Side-chain swaps in a nanobody against xanthine-guanine phosphoribosyltransferase

The target was xanthine-guanine phosphoribosyltransferase from Nitrobacter hamburgensis.

Target sequence: MTANTTPGKAFPVSWDQFHRDCRALTWRLNETGPFHAVVAITRGGLVPAAIVARELGVRVIDTVCIVSYDHNQKSELKVLKDISDATAKLGGGTGKGLLIVDDLVDTGATARVVRAMIPDAHFAAVYAKPLGKPLVDTFITEVSQDTWIYFPWDLDLAFAPPLRDGAA

Starting nanobody, numbered sequentially along the chain: QVQLVESGGGLVQAGGSLRLSCAASGRTFDIDIMAWFRRAPGKEREFVAAISLSEGITYYTDSVKGRFTISRDHAKNTVSLQMNSLRPEDTAVYYCAAIYYDPELGGFKTSWGQGTRVTVSA

The two are predicted to dock like this:
Amino acid sequence: MTANTTPGKAFPVSWDQFHRDCRALTWRLNETGPFHAVVAITRGGLVPAAIVARELGVRVIDTVCIVSYDHNQKSELKVLKDISDATAKLGGGTGKGLLIVDDLVDTGATARVVRAMIPDAHFAAVYAKPLGKPLVDTFITEVSQDTWIYFPWDLDLAFAPPLRDGAA
Amino acid sequence: QVQLVESGGGLVQAGGSLRLSCAASGRTFDIDIMAWFRRAPGKEREFVAAISLSEGITYYTDSVKGRFTISRDHAKNTVSLQMNSLRPEDTAVYYCAAIYYDPELGGFKTSWGQGTRVTVSA
Repeated sequence: MTANTTPGKAFPVSWDQFHRDCRALTWRLNETGPFHAVVAITRGGLVPAAIVARELGVRVIDTVCIVSYDHNQKSELKVLKDISDATAKLGGGTGKGLLIVDDLVDTGATARVVRAMIPDAHFAAVYAKPLGKPLVDTFITEVSQDTWIYFPWDLDLAFAPPLRDGAA
Repeated sequence: QVQLVESGGGLVQAGGSLRLSCAASGRTFDIDIMAWFRRAPGKEREFVAAISLSEGITYYTDSVKGRFTISRDHAKNTVSLQMNSLRPEDTAVYYCAAIYYDPELGGFKTSWGQGTRVTVSA
């Protein structure tokens, strides 16, 4: 029922700001490593994972693809792609020494699935909301649950409301 | 702390079935996820199946889908793994895991059982 609600707060992020936040995340993660591989949660984790892996000198990058869909008015999660056997071996089977990267942990539903599969991995996100924050080991900025984050790949040249539904 | 005890392992012929159980005690109300992992001789531990205790949602590794079923018994504080159509490659020590948030440490923690041995003969 809360889909398409009016935004509470806007948090637009430029490419320059996002890059700086990813580098800051890397700085915090450097205290934890070393890591054997980076695992991006697709799609949003791909950009920060590339930056983080480069900065930490981690050459192995893998992905986990988890999608949600509605069924009987509730969201369900499905793992479409898991990490490879090679990546799993680098993590000792339970994810030890693996670094999971996402752009945002909102409700934590996706994070919970990944933690079940690789529970010893370190989970990092660039941003976290209160409901997802307990499921993240390292993050840069907490925003409120009702904040809309506009990532650089979602922006045109500037944020603007829809012309016909609230034209300024 | 959470303590876990597995049971139900044994020797079985290929095509057979076994039911593993994991009894949790201690601070069990904080457990978010219960899972089964296994370690075959000479290999690393690998994920088998998990259940989210709050949502009841289950997850399985591909090699066991359709053959294994994880379930929860709320009355007995027990998680079970029903293993059907067993194959020799299912031979392993099976470990129960509890994944819970520890507010004192500020993060998630995993507790492991001692393991129960399953041997599947050809």

Every structure and binding effect described here was predicted, and none was measured.

Step 1, p.Ser54Ile + p.Tyr101Leu, was predicted to be harmless but no help. In the binder's CDR2 loop, Ser54 had no steady partner, and isoleucine only grazed target Arg112. In CDR3, leucine rested against target Pro134 as tyrosine had, so that contact did not seem to need an aromatic ring. The starting design remained the current lead.

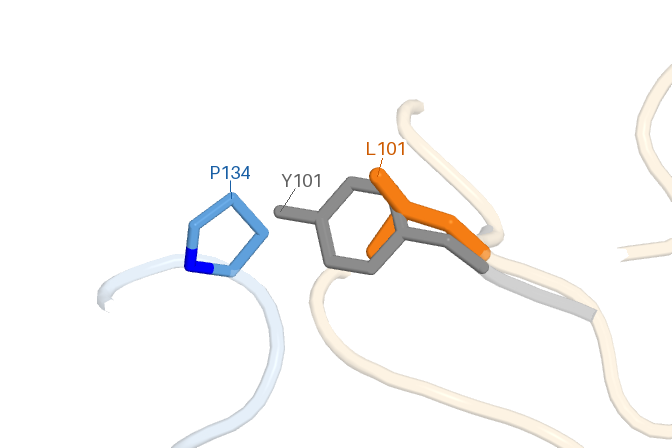
The p.Tyr101Leu swap beside target Pro134, with the old side chain in gray, the new one in orange and the target in blue. Only one of the repeated predictions is pictured each time, with dashes for its possible hydrogen bonds; the discussion ignores those that don't recur across predictions.

Step 2, p.Tyr59Trp + p.Ile99Ser, was predicted to impair binding severely. Tryptophan in CDR2 kept the tyrosine's contacts with target Val113 and Ala116, reached Met117 and hydrogen-bonded to the Val113 backbone. In CDR3, however, the small, polar serine lost the isoleucine's hold on target Pro119, and binder Phe108 came away from target Arg115. Those losses may have outweighed the gains, though neither swap was tested alone. Both were dropped.

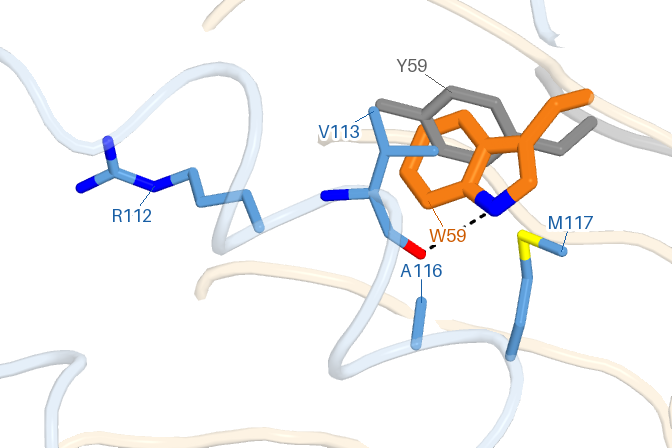
The p.Tyr59Trp swap with target Arg112, Val113, Ala116 and Met117.

In step 3, p.Ser52Ile, the modelled interaction got stronger. Ser52 in CDR2 had only brushed target Arg112, whereas isoleucine packed against it. Arginine carries a stretch of hydrocarbon below its charged tip, which probably offered a good surface for the larger, nonpolar side chain. This design became the current lead.

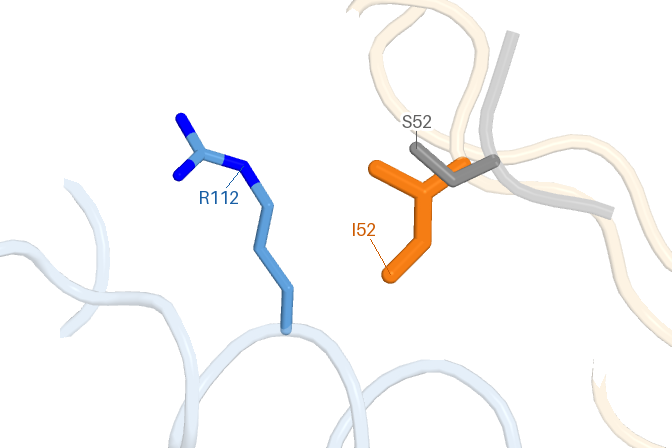
The p.Ser52Ile swap next to target Arg112.

Step 4, p.Phe108Met, was predicted to be slightly helpful. This CDR3 position lay against target Arg115, Pro134 and Leu135 both before and after, so the contacts alone did not explain the gain. A flexible methionine may have settled among these helical residues more easily than a rigid ring. The swap joined Ile52 in the current lead.

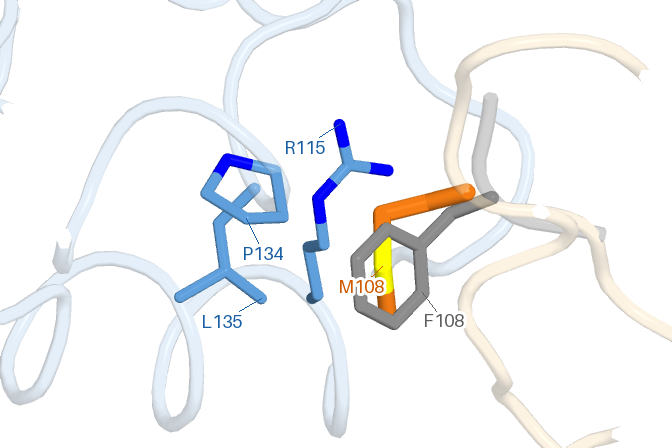
The p.Phe108Met swap among target Arg115, Pro134 and Leu135.

Step 5, p.Ser54Arg + p.Gly107Arg, left predicted binding about the same. Arg54 in CDR2 found no lasting partner, just like the serine it replaced. In CDR3, Gly107 had skimmed target Pro134, and arginine added only a glancing contact with Asp137, with no salt bridge despite their opposite charges. Neither swap was kept.

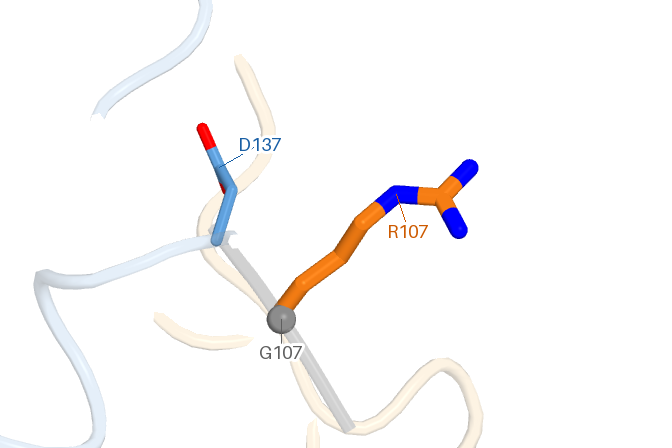
The p.Gly107Arg swap near target Asp137.

Step 6, p.Phe29Ser + p.Ile57Ser, was expected to give a slightly stronger binder. Two hydrophobic side chains, in CDR1 and CDR2 respectively, became small and polar. Neither position held a steady contact with the target before or after, so the contacts offered no explanation, and the credit could not be assigned to either swap. Both were carried into the current lead.

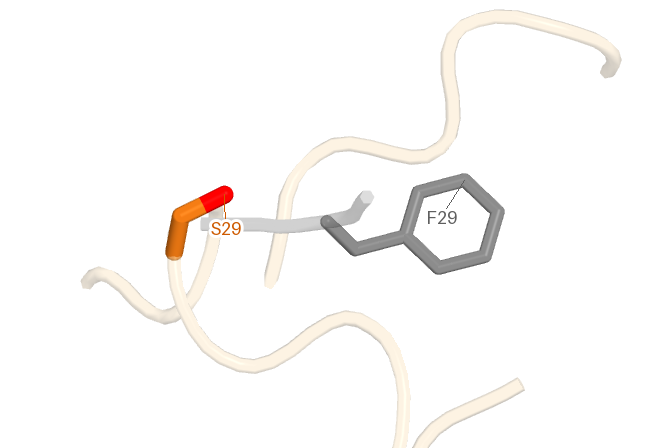
The p.Phe29Ser swap, with the old binder laid onto the new pose and no target residue close enough to draw.

Step 7, p.Thr110Tyr, was predicted to be harmful. Thr110 in CDR3 had rested on target Pro119. Tyrosine kept that contact and added packing and a hydrogen bond with Asp120, while binder Tyr59 picked up target Val79. But binder Ile99 and Trp112 both lost Pro119, which suggested that the bulky ring had crowded them off the proline. Threonine stayed.

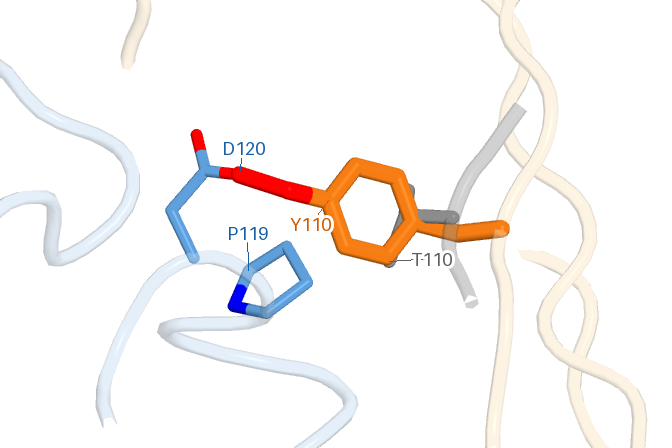
The p.Thr110Tyr swap with target Pro119 and Asp120.

Step 8, p.Ile99Thr, was predicted to be harmless, with no gain to justify keeping it. The shorter CDR3 side chain made only faint contact with target Pro119, while binder Phe37 in the framework gained target Met117. Looser packing at position 99 was apparently tolerable, a reason for caution in blaming serine alone for step 2.

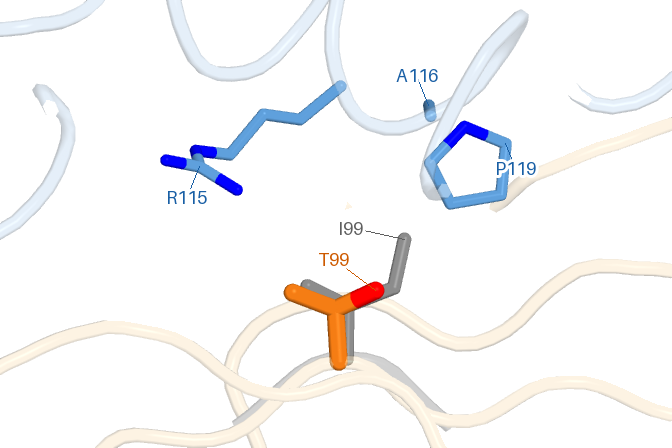
The p.Ile99Thr swap with target Arg115, Ala116 and Pro119.

With step 9, p.Ile52Trp + p.Thr110Tyr, the modelled interaction got much weaker. Tryptophan extended the CDR2 contact from target Arg112 to Val113 and Ala116. Tyrosine stayed on target Pro119 and hydrogen-bonded to its backbone and to Arg115. Binder Glu55 also gained a backbone hydrogen bond with target Lys74 and a salt bridge with Arg112, and binder Tyr59 traded target Val113 for Val79. Meanwhile, binder Asp32 stopped packing against target Arg112, and binder Ile99 again lost Pro119. The two large rings seemed to buy new contacts at the cost of more useful ones, and the pair was discarded.

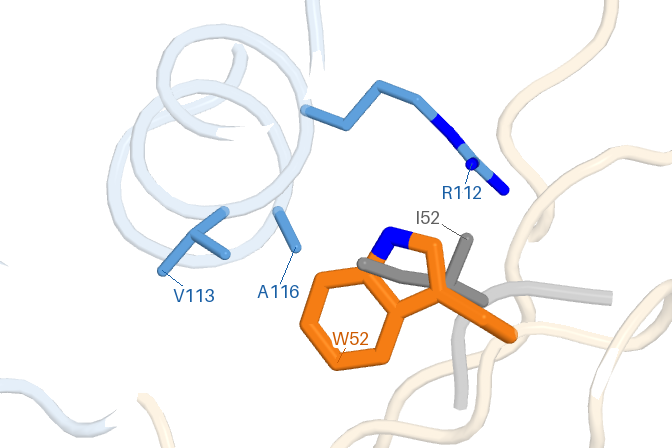
The p.Ile52Trp swap with target Arg112, Val113 and Ala116.

Step 10, p.Glu104Ser, made no real difference to predicted binding. Neither glutamate nor serine at this CDR3 position engaged the target steadily, so the negative charge appeared to matter little. The current lead was unchanged.

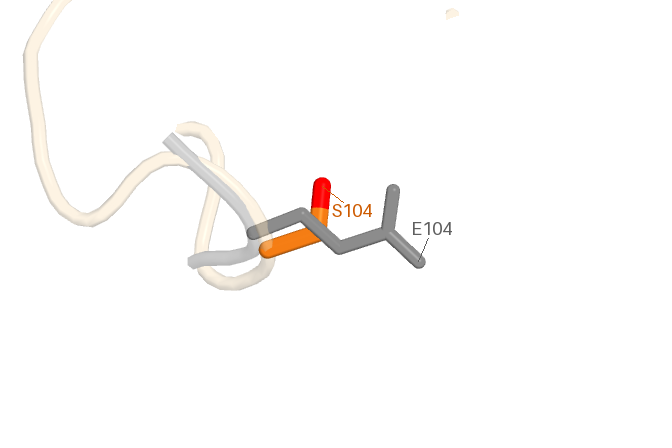
The p.Glu104Ser swap, with no target residue near enough to show.

Step 11, p.Ala50Lys + p.Met108Arg, was expected to give a far weaker binder, and the nanobody adopted a different pose. Ala50 in CDR2 had lightly touched target Ala116, whereas lysine lay against Gly92 and hydrogen-bonded to its backbone and to Thr94. Binder position 108 left target Arg115 and Leu135 for Met117 and Asp82, forming a salt bridge and a backbone hydrogen bond with the aspartate. Two long, positive side chains may have fitted poorly against a helix that already bore arginines, but their effects could not be separated. Neither was retained.

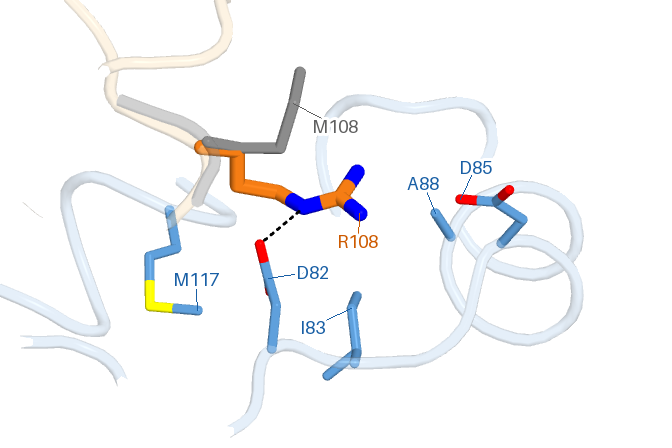
The p.Met108Arg swap, with the old binder laid onto the new pose, near target Asp82, Ile83, Asp85, Ala88 and Met117.

Step 12, p.Met108Pro, was predicted to be neutral. In the current lead, methionine leaned on target Arg115 and Leu135. Proline kept both and reached Val136 and Asp137, while binder Ile33 and Ile99 also met target Arg115. The position thus accepted another nonpolar shape, but the wider contact brought no predicted benefit, and methionine stayed.

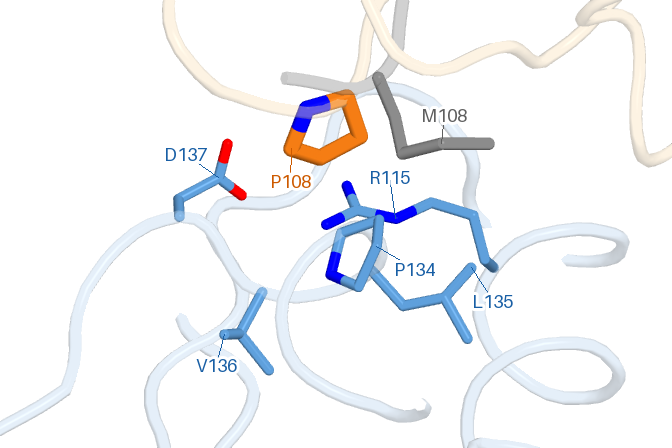
The p.Met108Pro swap with target Arg115, Pro134, Leu135, Val136 and Asp137.

Step 13, p.Ile33Tyr, was predicted to be very harmful. Ile33 in CDR1 had sat against target Arg112 and Ala116, a helical turn apart. Tyrosine gave up Arg112, lying instead against Arg115 and Ala116 and hydrogen-bonding to their backbones, and binder Thr110 lost target Pro119. A compact, branched side chain probably suited this spot better than a long aromatic one, so isoleucine remained.

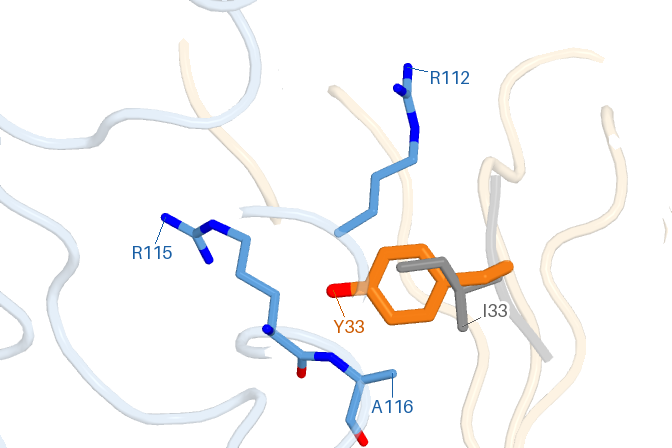
The p.Ile33Tyr swap with target Arg112, Arg115 and Ala116.

After step 14, p.Tyr101Leu + p.Lys109Ser, the modelled interaction was about as strong as before. Both swaps lay in CDR3. Leucine loosened the contact with target Pro134, and position 109 had no steady partner in either form. Binder Phe37 gained target Met117 and binder Tyr59 gained target Leu77. As in step 1, the tyrosine ring looked dispensable, but the current lead stood.

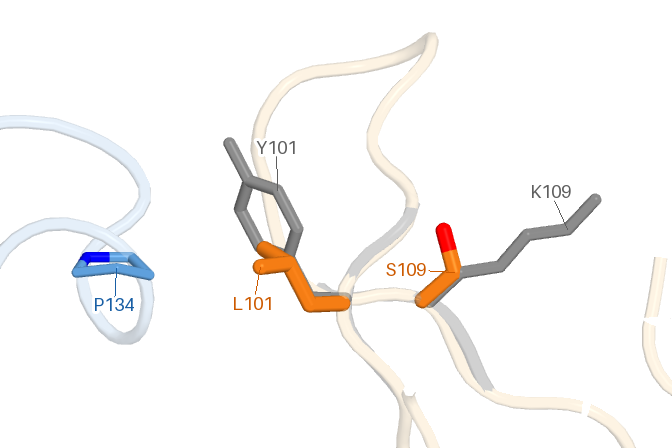
The p.Tyr101Leu + p.Lys109Ser swaps, shown with target Pro134.

Step 15, p.Met108Asp, was predicted to impair binding greatly. Aspartate stayed against target Arg115 and formed a salt bridge with it, but lost Leu135, and binder Thr110 and Trp112 both slipped off target Pro119. The charge pair probably could not repay the lost nonpolar packing and the cost of stripping water from a carboxylate. The swap was rejected.

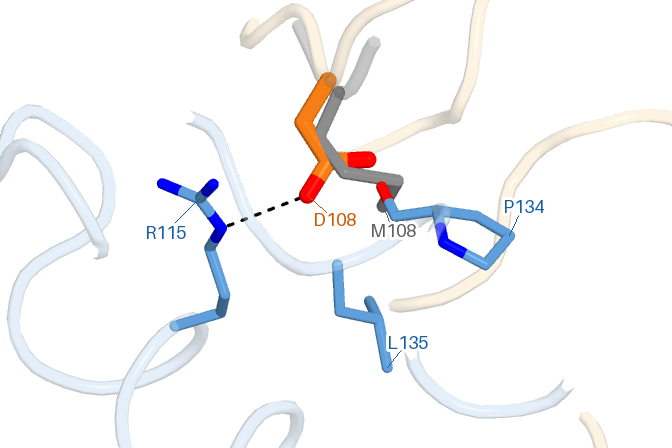
The p.Met108Asp swap with target Arg115, Pro134 and Leu135.

The best design overall was the one from step 6, carrying p.Phe29Ser + p.Ser52Ile + p.Ile57Ser + p.Phe108Met. It was expected to be a far stronger binder than the starting nanobody, and its interface was modelled with confidence.

Final sequence: QVQLVESGGGLVQAGGSLRLSCAASGRTSDIDIMAWFRRAPGKEREFVAAIILSEGSTYYTDSVKGRFTISRDHAKNTVSLQMNSLRPEDTAVYYCAAIYYDPELGGMKTSWGQGTRVTVSA

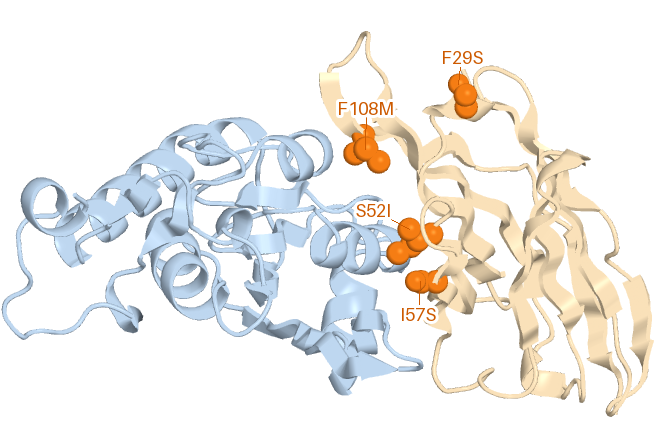
The whole final complex, with the target in pale blue, the binder in pale orange and the side chains that differ from the start as orange spheres.

The predictions favored moderately sized, nonpolar side chains against the target helix running from Arg112 to Met117. Isoleucine suited binder positions 33 and 52, alongside the salt bridge from binder Asp32 to target Arg112 and the aromatic contacts of binder Phe47 and Tyr59. Binder position 108, facing target Arg115 and Leu135, did best with methionine or proline. On the target's loops, binder Ile99, Thr110, Phe37 and Trp112 shared Pro119, and the framework also met Gly92 and Thr94, though no framework swaps were tried. Threonine was tolerated at binder position 99, as was leucine at 101, and the swaps at 54, 104, 107 and 109 appeared to matter little.

The predictions disfavored tyrosine at binder positions 33 and 110 and aspartate at 108. Tryptophan at 52 or 59 and positive charges at 50 and 108 were also suspect, though they were seen only in paired swaps. Above all, the models favored keeping the snug fit along the helix and around target Pro119 over adding hydrogen bonds or salt bridges that disturbed it.